Client: The target is the phospholipid transport system transporter-binding protein from Moraxellaceae.

Target sequence: MSNVATLTMQNTRLHLGGVVHFDNAEKVCQDGLELLKKSPNPLIVDMQALESSSSVVIAILLRWMRAANQAQQRLCIANMPDKLRAIVRVSGLTDAFSEVD

Starting minibinder: SLREAFREFEEIFREAGGPDAIDLLYLMIEVGITFFSGEERKELEKLRREFVRRIRKAKKDGASEEEIRKILRDFFRELRDILGIRFDEEELQ

The two are predicted to dock like this:
Amino acid sequence: MSNVATLTMQNTRLHLGGVVHFDNAEKVCQDGLELLKKSPNPLIVDMQALESSSSVVIAILLRWMRAANQAQQRLCIANMPDKLRAIVRVSGLTDAFSEVD
Amino acid sequence: SLREAFREFEEIFREAGGPDAIDLLYLMIEVGITFFSGEERKELEKLRREFVRRIRKAKKDGASEEEIRKILRDFFRELRDILGIRFDEEELQ
């Protein structure tokens, strides 16, 4: 298991993969914010390649969501892991994210 | 509701182990930033920056789990104080 997070734009999707944890969260967040500026609308963040499901990921998604909303860009989530979806629910965020297949 | 979510966060935070507690508090602050506005949001954004800086420094300095837990309790208390001000004002309206 890698301690490296990956963020790759491919096929009009932003692929978030690898291991995201507190120590790399700010860099992952900032890298994604830069990619949002030249991303399609809607932008789909695909999480199929995530190897770990820390609650930090939800915080990053919230930061990306707010930036996208300010730019009138629609951000959707694909392949959210079940563990993260459970965290979203207990956090009162059930309606915050639009999920797509 | 948001109040119910933070009450659940508080309970989980008190039971969480070190690394999980760091990640949870990071999320709790971000949830606050997402749902509050005005001065509370500005205070929470400052708290996020201080929290990240303080935890990174503690890890770099080789802080023990006990030292990190003390830091977490201090930030959790500050978070709760900020949220308490917000809730008290809502109740008066």

Consultant: Every structure and change in binding discussed here is a computed prediction, not a measurement.

Client: In the first round, would the binder mutations L27V/T34V/I55L be a gain or a loss for binding?

Consultant: A large predicted loss. On the binder's second helix, L27 rests against target S55, I58 and A59, and T34 hydrogen-bonds to target R66. On its third, I55 touches target F22. The variant has no reliable placement. Valine is shorter than leucine and lacks threonine's hydroxyl, so either change could contribute. The starting design remains the template.

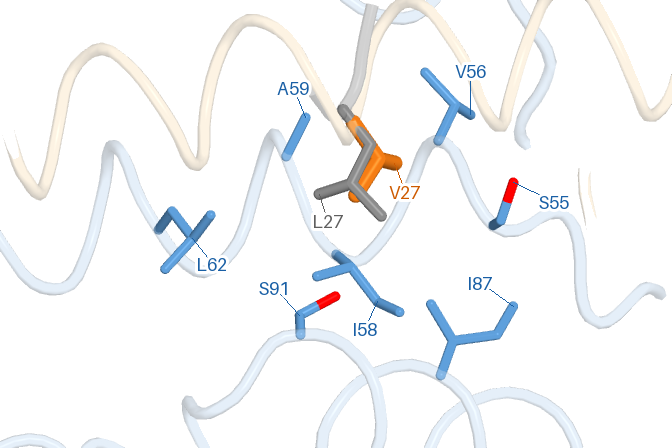
Binder L27V near target S55, I58 and A59, with the old side chain gray, the new one orange and target residues blue. Throughout, dashed lines are the polar contacts of just the one model drawn; only those that persist from model to model count as bonds in the text.

Client: What's the predicted effect of D23I/R48E/I55V on binding?

Consultant: Negative, strongly. Binder D23, on the second helix, hydrogen-bonds to target S54 and, through its backbone, to S55. Isoleucine cannot supply the side-chain bond. R48E removes a positive charge near target R63 and R66, which looks sensible, but the combination finds no dependable docking position.

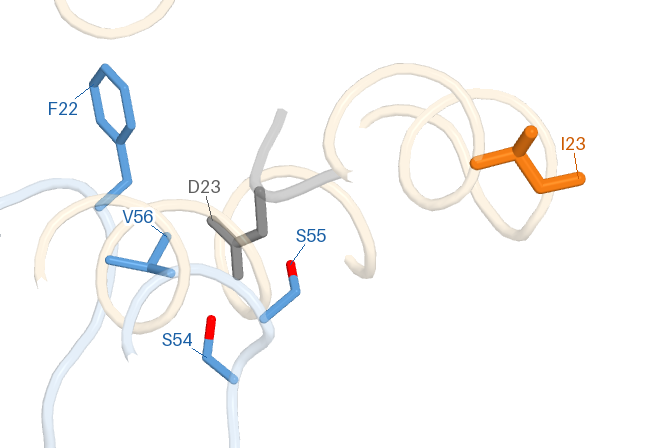
Binder D23I, overlaid on the template's pose, near target S54, S55 and V56.

Client: Hypothetically, would E8I/L27Q/E30R make binding worse or better?

Consultant: Far worse, by prediction, with no trustworthy pose. Binder E30, on the second helix, lies against target A59, L62 and R63 and forms a salt bridge with R66. An arginine there probably repels both target arginines, while L27Q puts a polar group into a largely nonpolar contact. Binder E8 only grazes target V90 in the template.

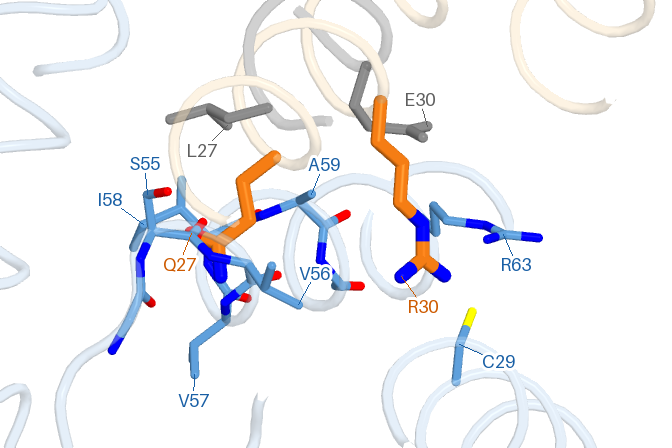
Binder L27Q/E30R, overlaid on the template's pose, near target I58, A59 and R63.

Client: Is the F9N/D23E/K59D version a better binder than the template?

Consultant: No, it's predicted to be much poorer. In the template, first-helix F9 touches target S91, binder D23 bonds to target S54 and S55, and third-helix K59 pairs with the target's own D23. The variant shifts, and none of the new residues holds a contact. Reversing the charge at binder position 59 plausibly turns attraction into repulsion, though its share is unclear.

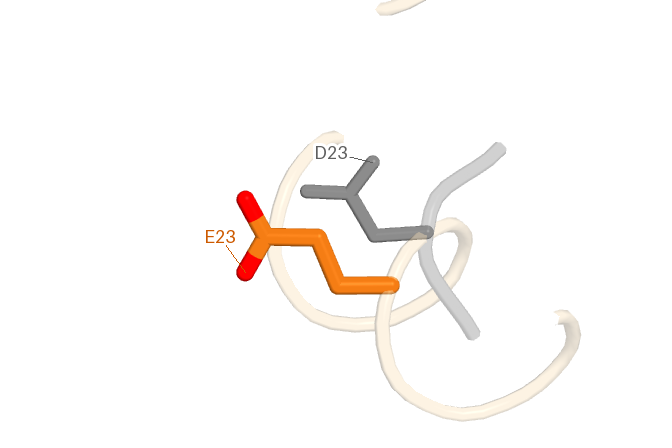
Binder D23E, with the old binder overlaid on the new pose and no target residue near enough to draw.

Client: Statement: Y26R/L27M/F51L would impair recognition of the target. True?

Consultant: True, predicted recognition is badly impaired. Binder Y26, on the second helix, sits against target F22, V56 and A59 and hydrogen-bonds to target E26 and R63. Arginine keeps the packing but loses those bonds and brings a like charge near R63, a likely cost. Binder M27 trades target A59 for I87, and binder L51 scarcely reaches target F22, which F51 contacts.

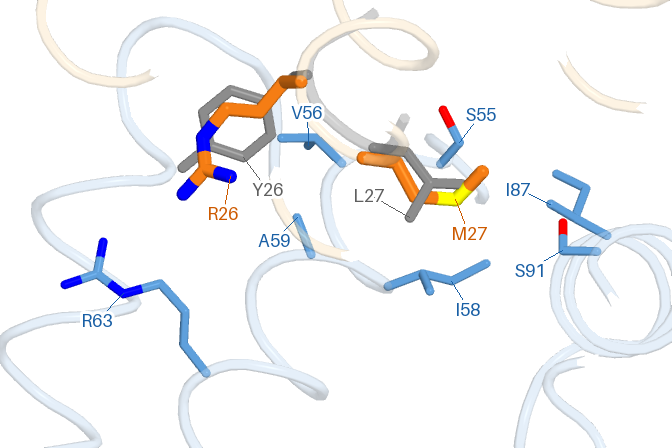
Binder Y26R/L27M near target V56, A59, R63 and I87.

Client: Would D23L/Y26M/I33D be a gain or a loss?

Consultant: A large loss in predicted binding. Leucine and methionine cannot make the side-chain hydrogen bonds that binder D23 and Y26 offer to target S54, E26 and R63, which may explain it. Binder I33 only brushes target R66. Aspartate could pair with that arginine, but there is no credible pose to show it.

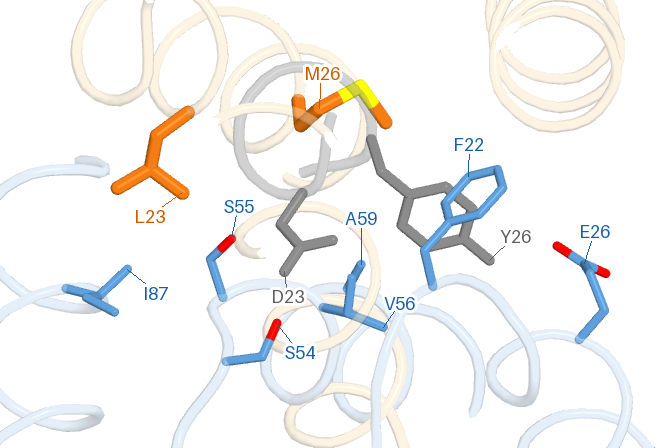
Binder D23L/Y26M, overlaid on the template's pose, near target F22, E26 and S54.

Client: What's the effect of I22W/R41L/R56Q?

Consultant: Negative, and the predicted drop is large. Binder W22 touches target F22 just as I22 does. R41L removes a like charge near target R66, and binder position 56 stays marginal, with glutamine only skimming F22. Binder I33 even gains contact with R66. These contacts don't explain the result.

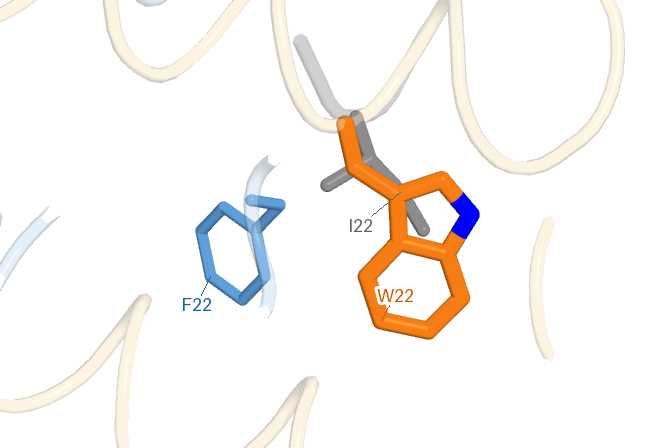
Binder I22W beside target F22.

Client: Would E8N/D23A/T34D make this binder worse or better?

Consultant: Much worse, as modelled. Binder N8 gains a hydrogen bond to the backbone of target V90, and binder D34 replaces a hydrogen bond to target R66 with a salt bridge. But binder A23 loses the bonds to target S54 and S55, and binder F35 leaves target L93. Those losses may outweigh the new polar contacts.

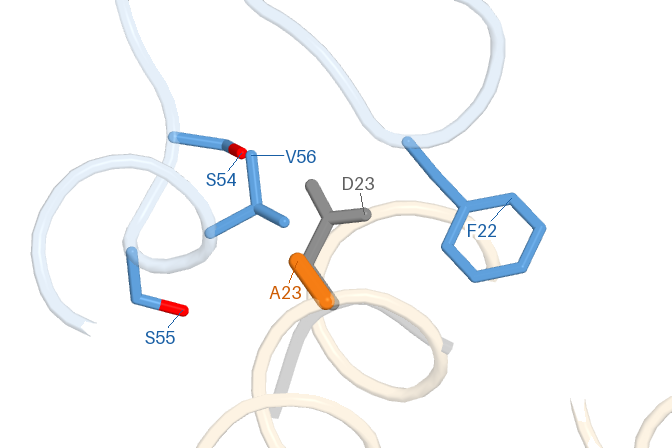
Binder D23A near target S54, S55 and V56.

Client: Does L27R/E30R/V31I give a better binder than the template?

Consultant: No, a far poorer one is predicted, without a settled pose. Binder L27's snug contact with target I58 and A59 would have to accommodate a long, charged side chain, and binder E30's salt bridge to target R66 gives way to like charges. Both seem costlier than the mild change at binder V31, which lightly touches target L62, S91 and L93.

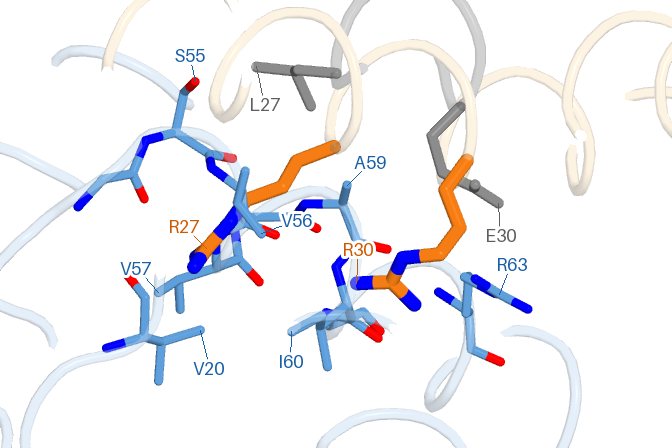
Binder L27R/E30R, overlaid on the template's pose, near target I58, A59 and R63.

Client: Statement: F9L/L24I/R56Y would impair recognition. True?

Consultant: Not true; recognition is predicted to improve. On the binder's third helix, R56 hardly reaches the target, whereas Y56 lies against target F22 and hydrogen-bonds to the backbone of F22 and D23. A ring bearing a hydroxyl seems well suited to that loop. Binder position 24 goes from a glancing contact to a backbone hydrogen bond with target S55, and binder L9 keeps the contact with target S91. Binder E8, R48 and V52 also settle against target V90, R63 and E26, respectively. No mutation can be credited alone, and all three enter the template.

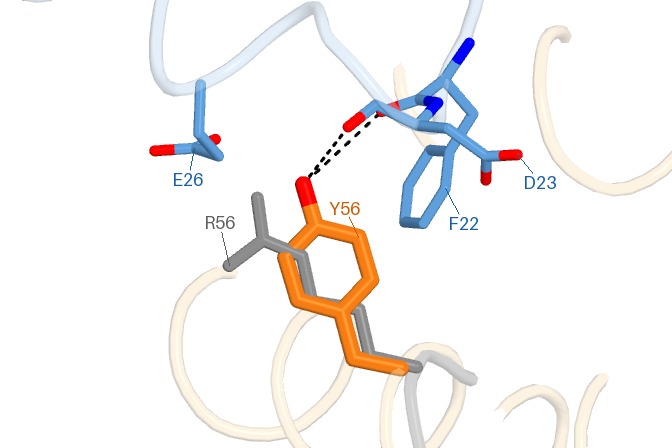
Binder R56Y near target F22, D23 and E26.

Client: On that template, would A5F/E30D/I55M be a gain or a loss?

Consultant: A heavy predicted loss, with no reliable placement. Aspartate keeps binder E30's charge but is shorter, so it may fail to span target A59, L62 and R63 and reach R66. Phenylalanine might also crowd binder A5's spot against target S91, and methionine might disturb binder I55's fit with target F22.

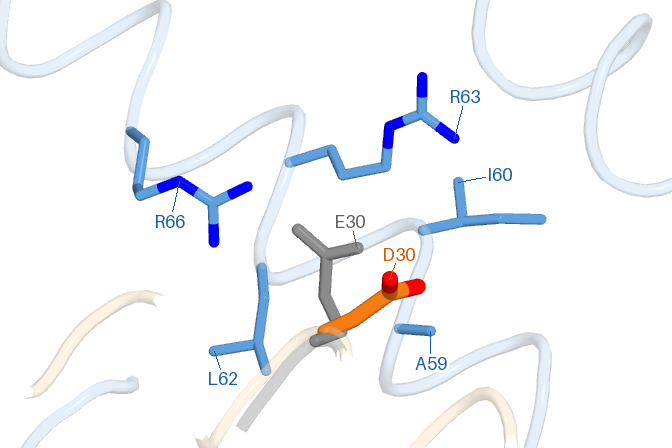
Binder E30D, overlaid on the template's pose, near target L62, R63 and R66.

Client: How does E30D/F35A/F51L affect binding?

Consultant: Negatively, by a wide predicted margin. The acid is shortened again, and the binder gives up two rings, F35 against target L93 and F51 against target F22. No convincing pose emerges. Lost nonpolar surface is a plausible cause, and neither round isolates E30D.

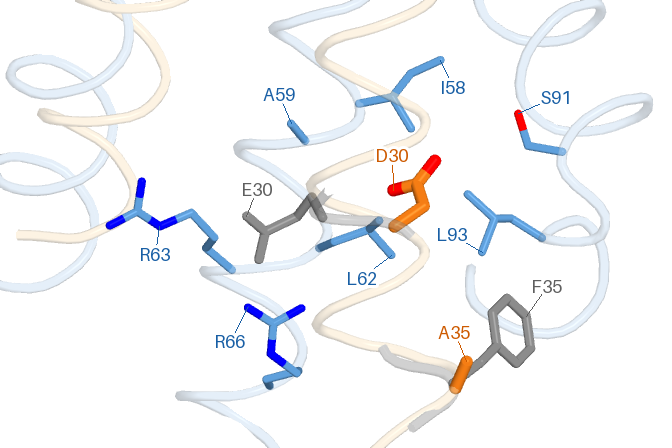
Binder E30D/F35A, overlaid on the template's pose, near target R63, R66 and L93.

Client: Hypothetically, would A5I/E8N/D23S make binding worse or better?

Consultant: Better, by prediction. On the binder's first helix, I5 reaches target G92 and L93, where alanine touches S91. Binder E8 merely rests against target V90, while N8 hydrogen-bonds to the backbone of V90 and S91. Binder S23 gives up packing with target V56 but keeps the bonds to S54 and S55. Elsewhere, binder E30 adds a salt bridge to target R63, and binder Y26 and V31 gain packing with target E26 and L93, respectively.

E8N also appears in the much poorer variant containing D23A, so it is no guarantee. Keeping the bond to S54 may be part of the difference. All three mutations join the template.

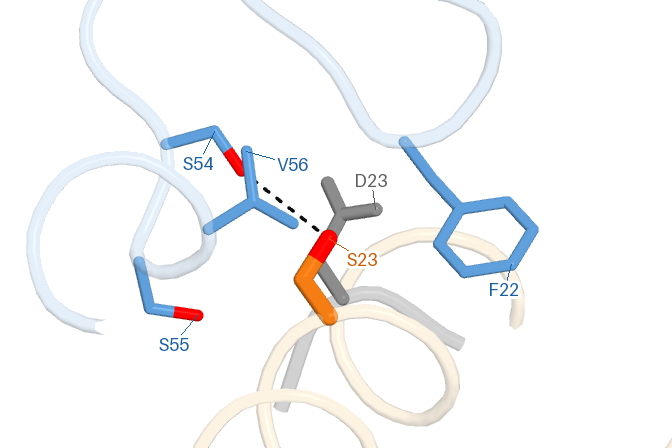
Binder D23S near target S54, S55 and V56.

Client: Is the L27S/R48Q/F51Y version a better binder than this template?

Consultant: No, it's expected to be far poorer, and its placement is uncertain. Small, polar serine probably leaves a gap where binder L27 meets target I58 and A59. R48Q removes a like charge but may sacrifice packing with target R63, and F51Y adds a hydroxyl at a nonpolar contact with target F22.

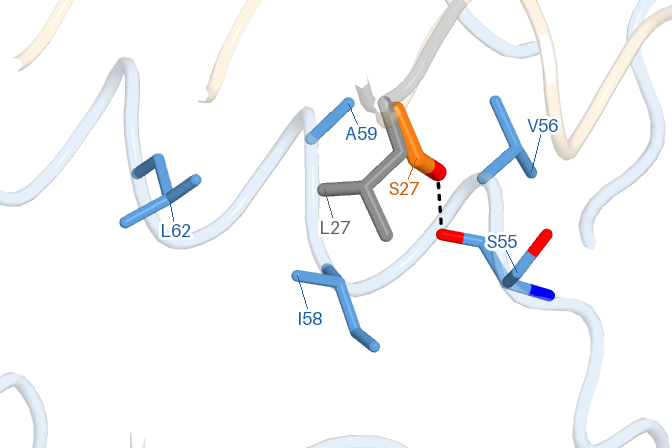
Binder L27S near target I58, A59 and L62.

Client: Statement: E4Q/L9M/S23L would impair recognition. True?

Consultant: True, severely so in the prediction, which yields no dependable pose. Leucine lacks the hydroxyl that binder S23 offers to target S54, and its bulk may obstruct the backbone bond to S55. Binder E4 only skims target S91 and binder L9 sits against it, so those mutations could contribute too.

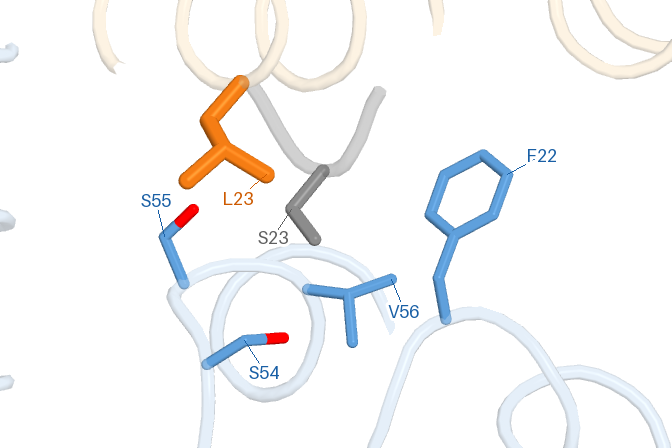
Binder S23L near target S54, S55 and V56.

Client: Would N8H/Y26F/K59M be a gain or a loss?

Consultant: A large computed loss. Binder F26 still meets target F22, V56 and A59, but without the hydroxyl it loses the bonds to target E26 and R63. K59M removes the salt bridge to target D23, and binder H8 keeps the bond to target V90 but not S91. Binder S23's bond to target S55, E30's bridge to target R63 and V52's contact with target F22 also disappear. The thinner polar network is the likely cause.

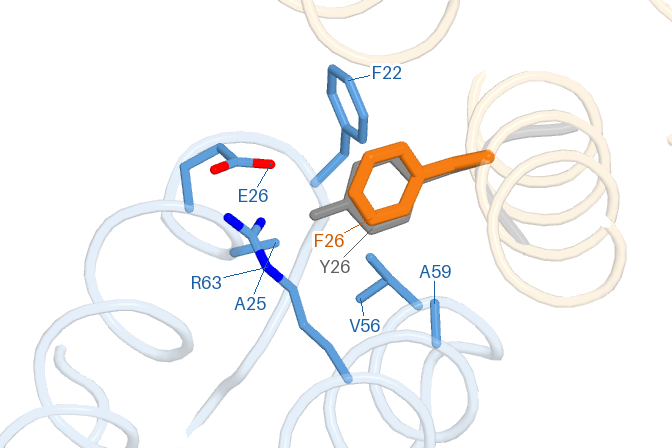
Binder Y26F near target F22, E26 and R63.

Client: Which design is best overall?

Consultant: The predictions favor the starting design plus F9L/L24I/R56Y and A5I/E8N/D23S, and its interface is modelled with confidence.

Final sequence: SLREIFRNLEEIFREAGGPDAISILYLMIEVGITFFSGEERKELEKLRREFVRRIYKAKKDGASEEEIRKILRDFFRELRDILGIRFDEEELQ

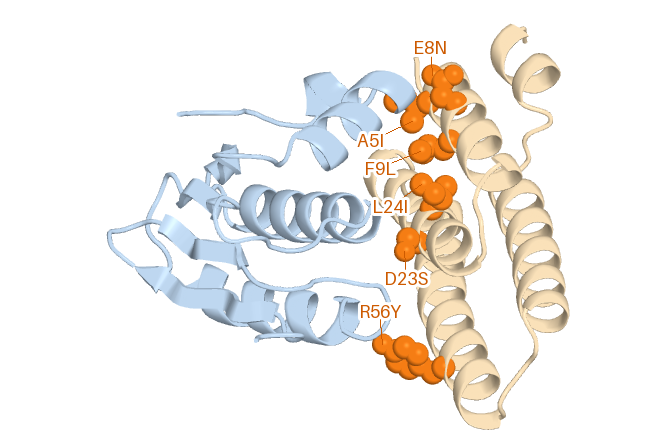
The whole final complex, with the target pale blue, the binder pale orange and side chains that differ from the start as orange spheres.

Client: What does this target want from a binder?

Consultant: Since the mutations come in groups, preferences at single positions are inferences. The predictions favor an interface centered on the binder's second helix. Position 23 suits a short hydrogen-bonding side chain, serine or aspartate, for target S54. Position 26 suits tyrosine, with its ring against target F22, V56 and A59 and its hydroxyl toward E26 and R63. Leucine at 27 covers target I58 and A59, and glutamate at 30 reaches target R63 and R66, with binder T34 also bonding to R66.

On one flank, binder I22, F51, V52, I55 and Y56 surround target F22 with nonpolar surface, while Y56 bonds to that loop's backbone and binder K59 pairs with target D23. On the other, binder I5, V31 and F35 meet target L93, and binder N8 bonds to the backbone of target V90 and S91.

The predictions disfavor combinations that put nonpolar residues or the longer glutamate at binder position 23, replace Y26 or L27, shorten E30 or reverse its charge, remove K59's positive charge, or trim the rings facing target F22 and L93.